# Substitutions in an antibody Fv against a bacterial ferredoxin domain protein

The target is a bacterial (2Fe-2S) ferredoxin domain-containing protein: MPKPKYHVIVCTTTRPPGNPRGSCGEKGSKELVPAFFAEMEKRELFGQILVTESSCLGPCPIGATVVVYPDGTWYKGVKPADVAEIMEEHISNGRPVKRLAIPEEMWG

The starting Fv, numbered sequentially along each chain (H: marks heavy, L: light, and target residues have no prefix): VH: QVQLVQSGAEVKKPGSSVKVSCKASGYTSLFYAFHWVRQAPGQGLEWIGVIYPVTDKTAYNQKFKGRATITADKSTSTAYMELSSLRSEDTAVYYCARTDFFYEDGGDYFDVWGQGTLVTVSS VL: QIQLTQSPSSLSASVGDRVTITCSASSSVSNVYWYQQKPGKAPKAWIYKTSNLESGVPSRFSGSGSGTDYTLTISSLQPEDFATYYCQQNYDSLNTFGGGTKVEIK

The predicted pose of the binder on its target:
């Protein structure tokens, strides 16, 4: 395959209901992967973008978590309806979606 | 490195309340939890509850539900534990502890502990 | 709620002895975590995820187990190892500690 221009990492870790930390899976993150594939097909980007499922990336309390490299942009609270905006703004136009980005003050 | 600094020792009468504070320094990440654990003299460790400051979600040991209230102030990286209707058996050292970040579906692991706060309940 | 039973509750041993502490869960857990506590001090994280030593923990310590049965072993007891050791589980989204095992010099 060609070297991808972007690598999109989607956390799909699922924890039992009631866990106070929560999980990306219980917030619907498994639906994100097919949503990304649908946008990739629609935009003819399969050779340019790799989408990978991952275990817990850390920010599960504010999930679903999606990370985009090489930028290193970490997204919080991502829902399937947000995928088109990420693909259009970030992937196609190089503009990370600020409303979804994890604010710097939340990191240590 | 990360440190947890707790408020000072307290002497309380039965029926009153106590509020212990725990300030995190060395980082300000909101993803990590604050846990509260107590230890009565000569006894073992007893988990009280947890708060995740980023969401304000809490969970409590059933034994303390209704008497313990855990809160957090994100702007000062400080957690609080308030225990009401104090009794003599609530005399203990109260610790805050932090779950450092796990690489997996981690439960809570207490890799940083505060120095402890002695609460003495006596008439 | 999952209960943890530690055995023994206390033990006396000589420097150089092999010491084994057990932690039994009332139902299966994924991992157990161990803490060392010395008198007047806060507990210290010691072994995480059953068998992984925290930084600075001497290699004479080891952890093992699965399901309901877990152990902490000290292969050759040293004077600085006299402390109380606690196991902990977090599988059921609640935290439970074992009752502790006090290790004393004979």

All structures and effects described here come from computation, and none has been measured in an experiment.

1. H:F31M+H:Y52L comes out far behind the starting design in the prediction. Originally, H:F31 in CDR-H1 lies against P59, I62, I102, M106 and W107, while H:Y52 in CDR-H2 meets P20 and R21. The mutant cannot be placed reliably on the target. Flexible aliphatic side chains may be poor replacements for these broad rings, though the two effects cannot be separated.

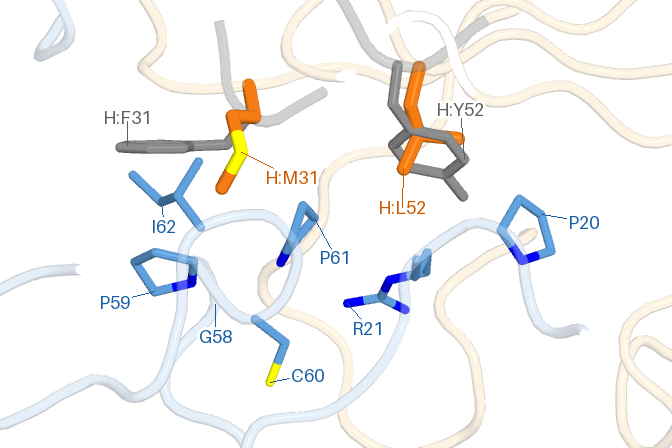
H:F31M+H:Y52L near P20, R21, P59, P61 and I62, with old side chains gray, new ones orange and target residues blue. Throughout, dashed lines are the polar contacts of just the one model drawn; a bond that most other predictions lack is treated as absent in the text.

2. L:S93G+L:L94P is a better predicted binder than the starting design and becomes the current lead. In CDR-L3, the serine's hydrogen bond to N19 gives way to a bond between the backbones of L:G93 and G18. Position L:94 has no lasting contact before or after. Elsewhere, H:T28 gains a backbone bond with G108, H:W47 reaches P20 and H:Y52 reaches P61, while H:Y27 leaves G108 and H:F31 leaves P59 and I62. A flexible glycine beside a rigid proline may reshape the loop and shift how the Fv sits.

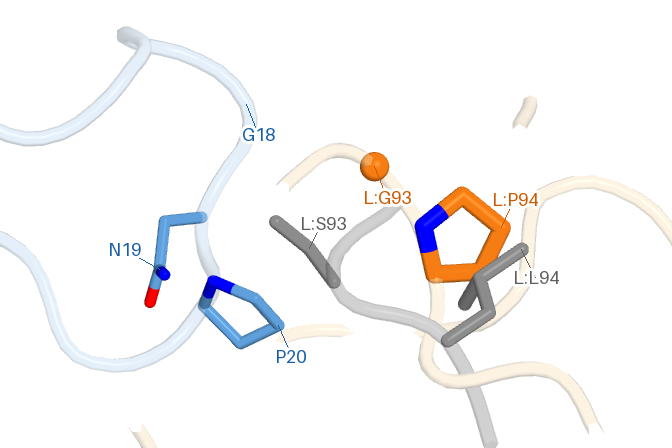
L:S93G+L:L94P with target residues G18, N19 and P20.

3. H:G106L+L:N90D+L:D92G is expected to hurt binding relative to the current lead. L:D90 keeps the backbone hydrogen bond to N19 and adds a salt bridge with R21. However, L:G92 loses P16, and in CDR-H3, H:L106 loses the glycine's faint touch on R15. Although H:E104 gains C56, the backbone bonds from H:F101 and H:E104 to R21 and from H:D105 to R15 disappear, which may outweigh the new charge pair.

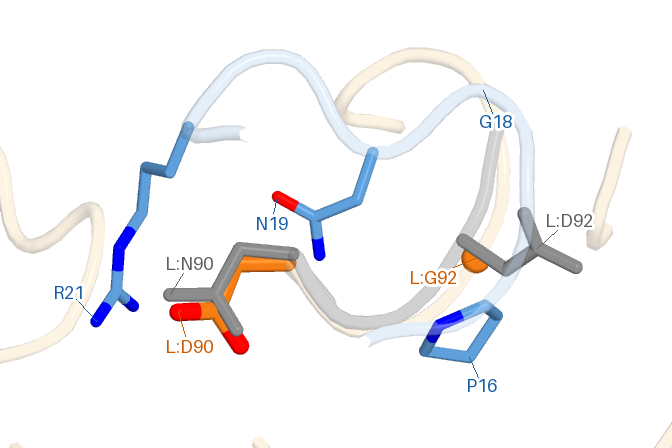
L:N90D+L:D92G with P16, G18, N19 and R21.

4. H:Y52I gives a poorer predicted binder. Isoleucine keeps the tyrosine's contacts with R21 and P61 and adds P20. Around it, H:F31 regains P59 and I62, but H:W47 loses P20, H:F101 loses P59 and H:D105 loses C56. A flat ring probably fits against arginine and proline better than a branched side chain does.

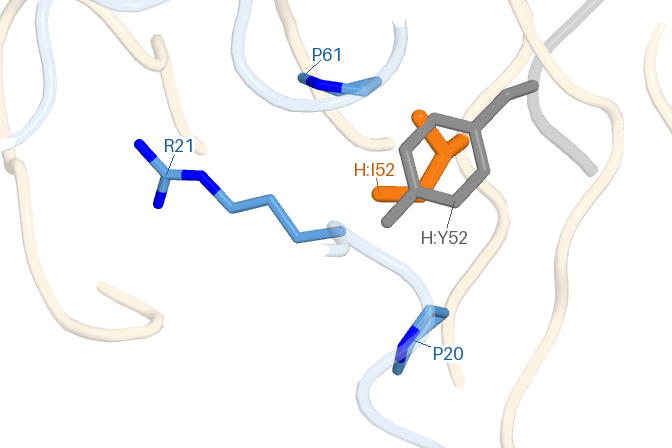
H:Y52I beside P20, R21 and P61.

5. With H:S29W+H:K57H, the design falls behind in the prediction. The small serine in CDR-H1 rests on W107, whereas tryptophan only grazes M106, W107 and G108. H:H57 gains a hydrogen bond to the backbone of P20, but the backbone bonds from H:T28 to G108 and from L:G93 to G18 are lost. The bulky indole may keep CDR-H1 from settling against the target's C-terminal end.

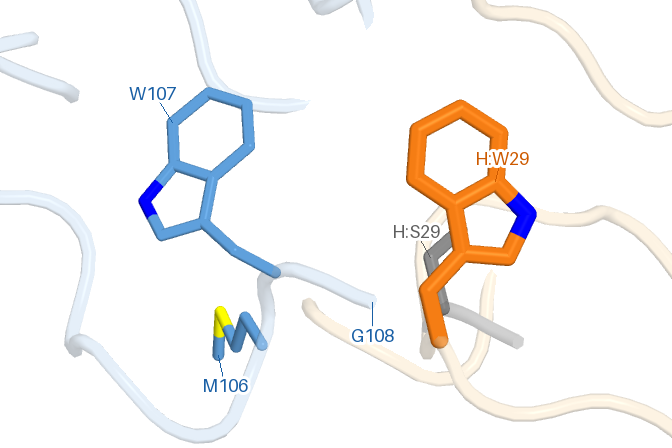
H:S29W with M106, W107 and G108.

6. L:G93A is expected to hurt. Alanine touches P20 in place of the glycine's backbone bond with G18. H:Y52 gains contacts at P20 and R21, but L:D92 leaves P16, H:S29 leaves W107 and H:D105 leaves C56. Even a methyl group seems enough to disturb the close approach of CDR-L3 to the target loop.

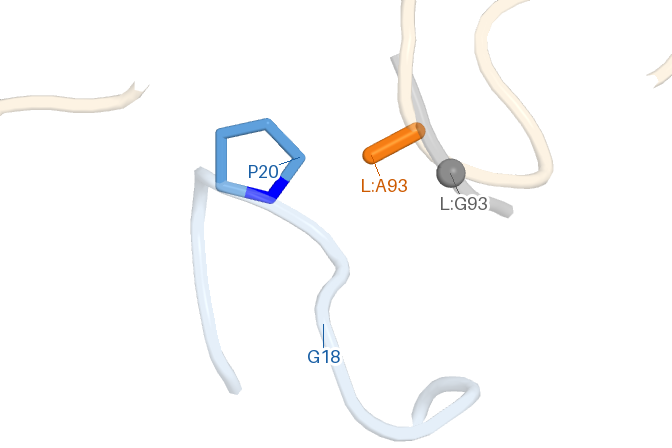
L:G93A next to G18 and P20.

7. H:F102L+L:D92A comes out behind the current lead in the prediction. H:F102 in CDR-H3 lies against P59, W74 and W107, and the smaller leucine no longer reaches W74. L:A92 still touches P16, although its neighbor L:G93 loses the bond with G18. Less complete coverage of the aromatic patch is a plausible cause, but either substitution could contribute.

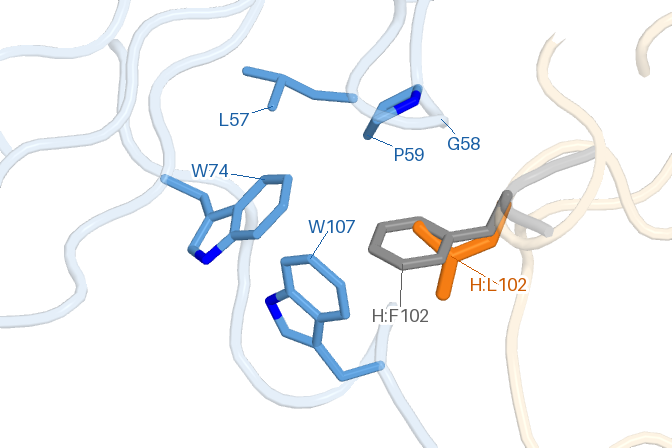
H:F102L with L57, G58, P59, W74 and W107.

8. H:Y52K is a far poorer predicted binder, and the modelling finds no trustworthy arrangement of the complex. The substitution removes the ring that rests on R21 and P61 and would put a positive charge near the arginine. Lost packing combined with repulsion could explain why lysine fares worse than isoleucine.

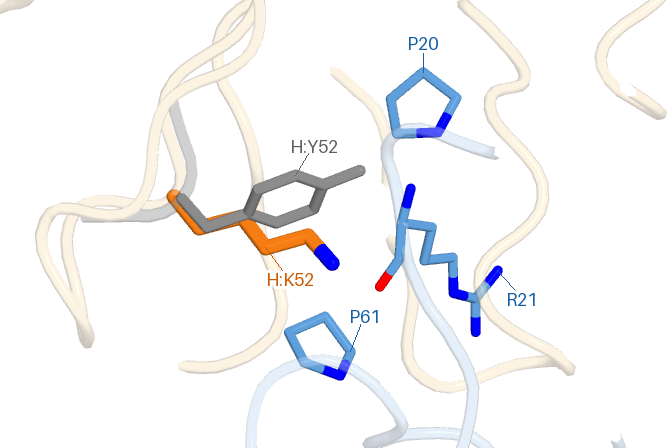
H:Y52K laid onto the earlier design's pose, with P20, R21 and P61.

9. The prediction puts H:S29W+H:F102D+H:G106Q far behind. No dependable binding geometry emerges, so only the old contacts offer clues: H:S29 on W107, H:F102 on P59, W74 and W107, and H:G106 brushing R15. Burying aspartate against a nonpolar patch is probably costly, and the two enlarged side chains may add crowding.

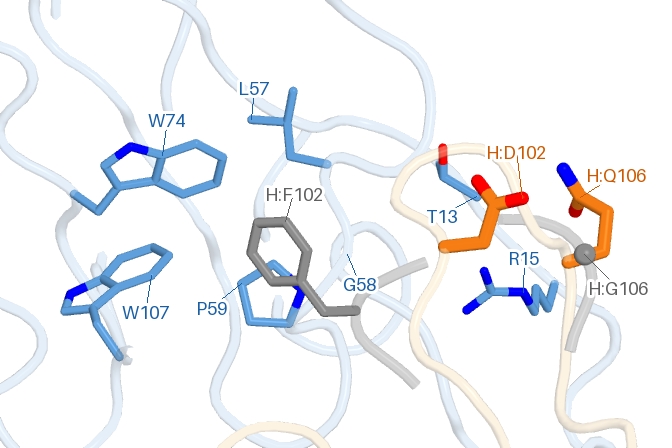
H:F102D+H:G106Q laid onto the earlier design's pose, with R15, P59, W74 and W107.

10. H:F102L+L:D92G+L:G93A makes a poorer predicted binder. Leucine again holds P59 and W107 but misses W74. L:G92 gives up P16, and L:A93 touches G18 without the backbone hydrogen bond. Each substitution removes an interaction, so the setback cannot be assigned to any one of them.

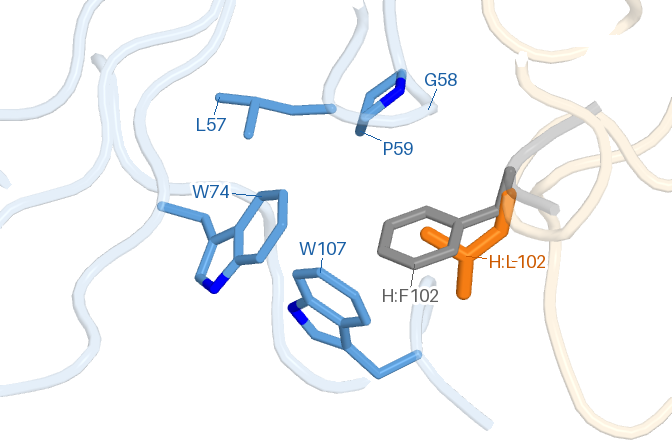
H:F102L shown with P59, W74 and W107.

11. L:N95Y comes out ahead in the prediction and is carried forward in the current lead. The asparagine in CDR-L3 only skims P20. Tyrosine lies against that proline and hydrogen-bonds to N19, while L:D92 gains a bond to the N19 backbone. Tyrosine likely suits this loop because it offers an aromatic face to the proline ring and a hydroxyl to polar neighbors.

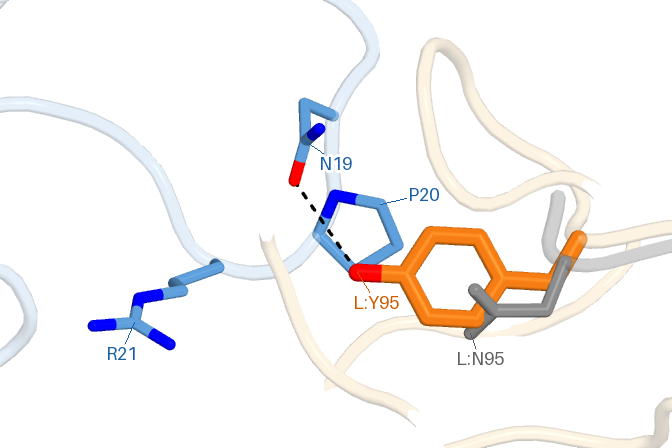
L:N95Y with N19, P20 and R21.

12. H:L30D leaves predicted binding about the same, and the current lead stays. Like leucine, aspartate touches M106 and forms a backbone-to-backbone hydrogen bond with it. An interaction made through the main chain probably explains why such different side chains serve about equally well.

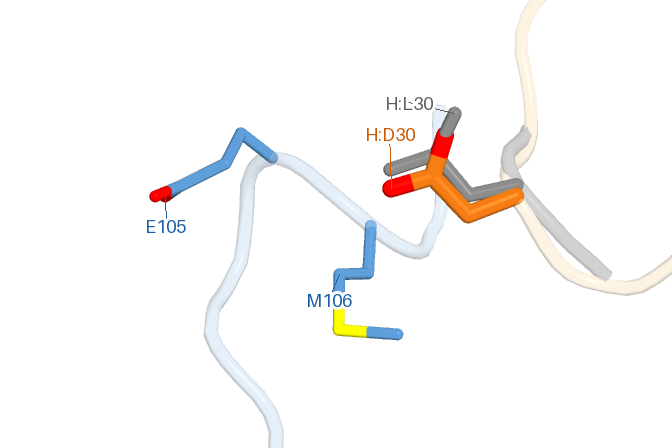
H:L30D beside E105 and M106.

13. H:D105Y+L:G93A is expected to hurt. The backbone of H:D105 bonds to R15, whereas tyrosine there makes no stable contact. L:A93 again trades the G18 bond for contact with P20, and L:D92 loses both P16 and N19. Since the alanine is already unfavorable alone in mutant 6, the tyrosine's share is uncertain.

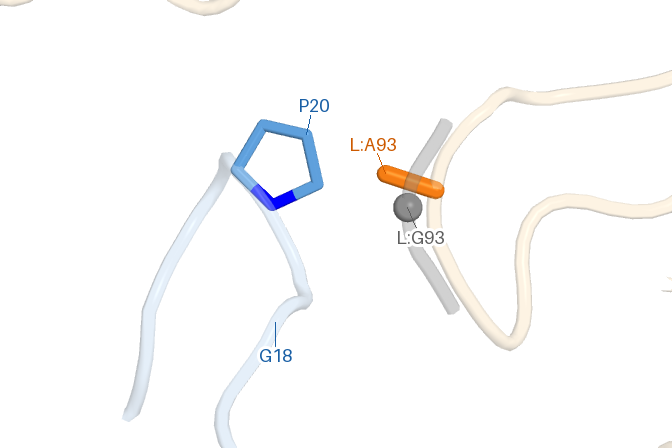
L:G93A with target residues G18 and P20.

14. H:F102T trails the current lead in the prediction. Threonine keeps none of the phenylalanine's contacts with P59, W74 and W107, and the adjacent H:F101 loses its backbone bond to R21. New contacts from H:Y52 to P20 and R21 do not make up the difference. This single substitution gives the clearest evidence that the patch favors a large hydrophobic side chain.

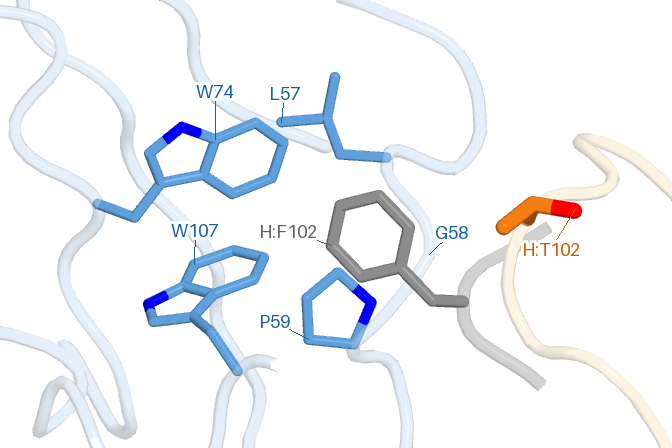
H:F102T with L57, G58, P59, W74 and W107.

15. H:S29I+H:F31L+H:A59M is a much poorer predicted binder. H:I29 comes away from W107, H:L31 keeps M106 and W107 but loses I102, and H:L30 between them loses its backbone bond with M106. H:M59 touches P20 just as alanine does. The losses cluster in CDR-H1, which suggests a badly seated loop, although a cost from the methionine cannot be excluded.

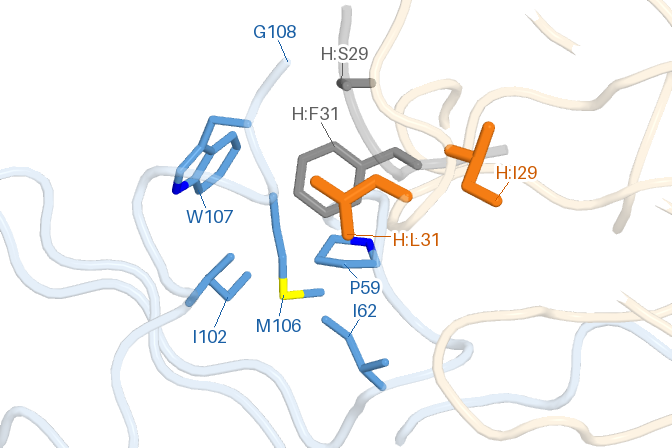
H:S29I+H:F31L with I102, M106, W107 and G108.

16. With H:G107L, the mutant comes out behind in the prediction. This CDR-H3 glycine lightly brushes R15 and R21. Leucine makes no persistent contact, and L:Y95 loses its hydrogen bond to N19. These small changes explain little, but the loop may need glycine's compactness or backbone freedom.

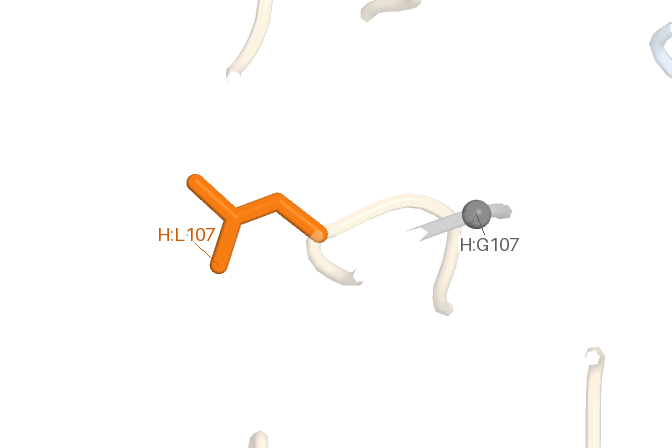
H:G107L, with the old binder laid onto the new pose and no target residue near enough to draw.

17. H:L30D+H:F110M+L:D92Y is expected to help, and the mutant becomes the current lead. H:D30 preserves the interactions with M106, and position H:110 has no sustained target contact in either form. L:Y92 stays on P16 but lacks the aspartate's bond to the N19 backbone. H:D108 gains contact with R21, while the hydrogen bonds from L:G93 to G18 and from L:Y95 to N19 disappear. The contacts do not clearly explain the gain. Because H:L30D alone is neutral, plausible causes are tyrosine stacking on P16 or methionine adjusting the base of CDR-H3, but neither is tested separately.

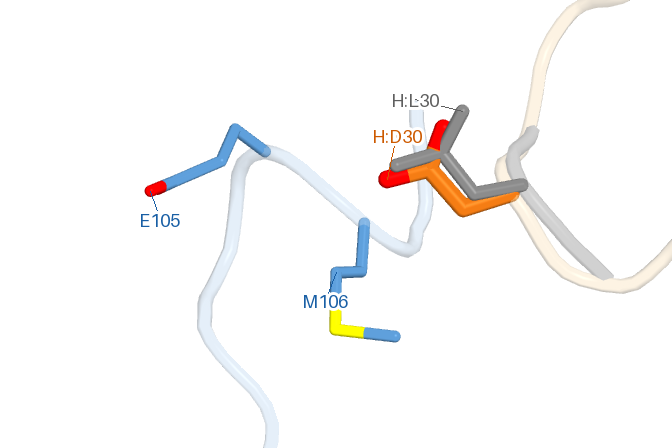
H:L30D with target residues E105 and M106.

18. H:K57Y is a poorer predicted binder than the current lead. The lysine in CDR-H2 has no consistent target contact, and tyrosine only grazes P20. The ring apparently finds little to rest on, and the contacts leave the decline unexplained.

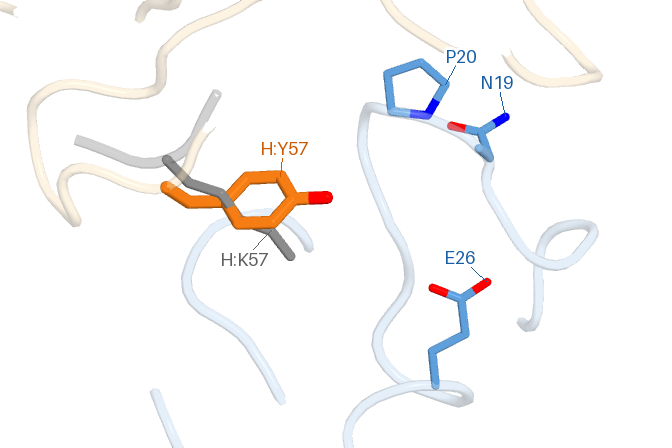
H:K57Y with N19, P20 and E26.

The best design overall is mutant 17, which carries H:L30D+H:F110M+L:D92Y+L:S93G+L:L94P+L:N95Y. It is a far better predicted binder than the starting design, and its interface is modelled with confidence.

Its sequence is: VH: QVQLVQSGAEVKKPGSSVKVSCKASGYTSDFYAFHWVRQAPGQGLEWIGVIYPVTDKTAYNQKFKGRATITADKSTSTAYMELSSLRSEDTAVYYCARTDFFYEDGGDYMDVWGQGTLVTVSS VL: QIQLTQSPSSLSASVGDRVTITCSASSSVSNVYWYQQKPGKAPKAWIYKTSNLESGVPSRFSGSGSGTDYTLTISSLQPEDFATYYCQQNYYGPYTFGGGTKVEIK

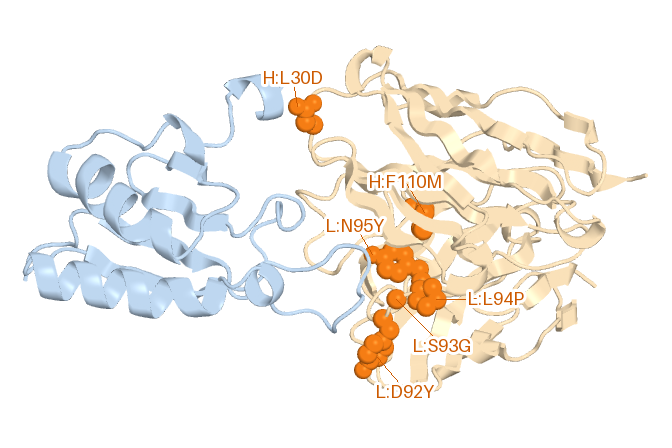
The whole final complex, with the target pale blue, the binder pale orange and side chains that differ from the start as orange spheres.

Against this target, the predictions favor aromatic side chains on its prolines and nonpolar patches. In the heavy chain, these are H:F102 on P59, W74 and W107, H:Y52 on R21 and P61, and H:F31 on I102, M106 and W107. In the light chain, they are L:Y95 on P20 and L:Y92 on P16. Single substitutions support the choices at H:52, H:102 and L:95, whereas the evidence for H:31 and L:92 comes only from combinations. H:W47, H:F101 and L:Y91 also meet prolines but are never varied.

The predictions also favor small residues where the loops approach the target: glycine at L:93 and H:107, and probably serine at H:29. These may help preserve the fit in which the CDR-H3 backbone bonds to R15 and R21, the CDR-L3 backbone to N19, and the CDR-H1 backbone to M106 and G108. Aspartate at H:108 pairs with R21, and H:30 accepts either leucine or aspartate.

The changes to avoid, according to the predictions, are smaller or charged replacements for the rings at H:52 and H:102, and added bulk at the small loop positions. An extra salt bridge or hydrogen bond does not ensure better predicted binding when existing packing and backbone bonds are lost along with it.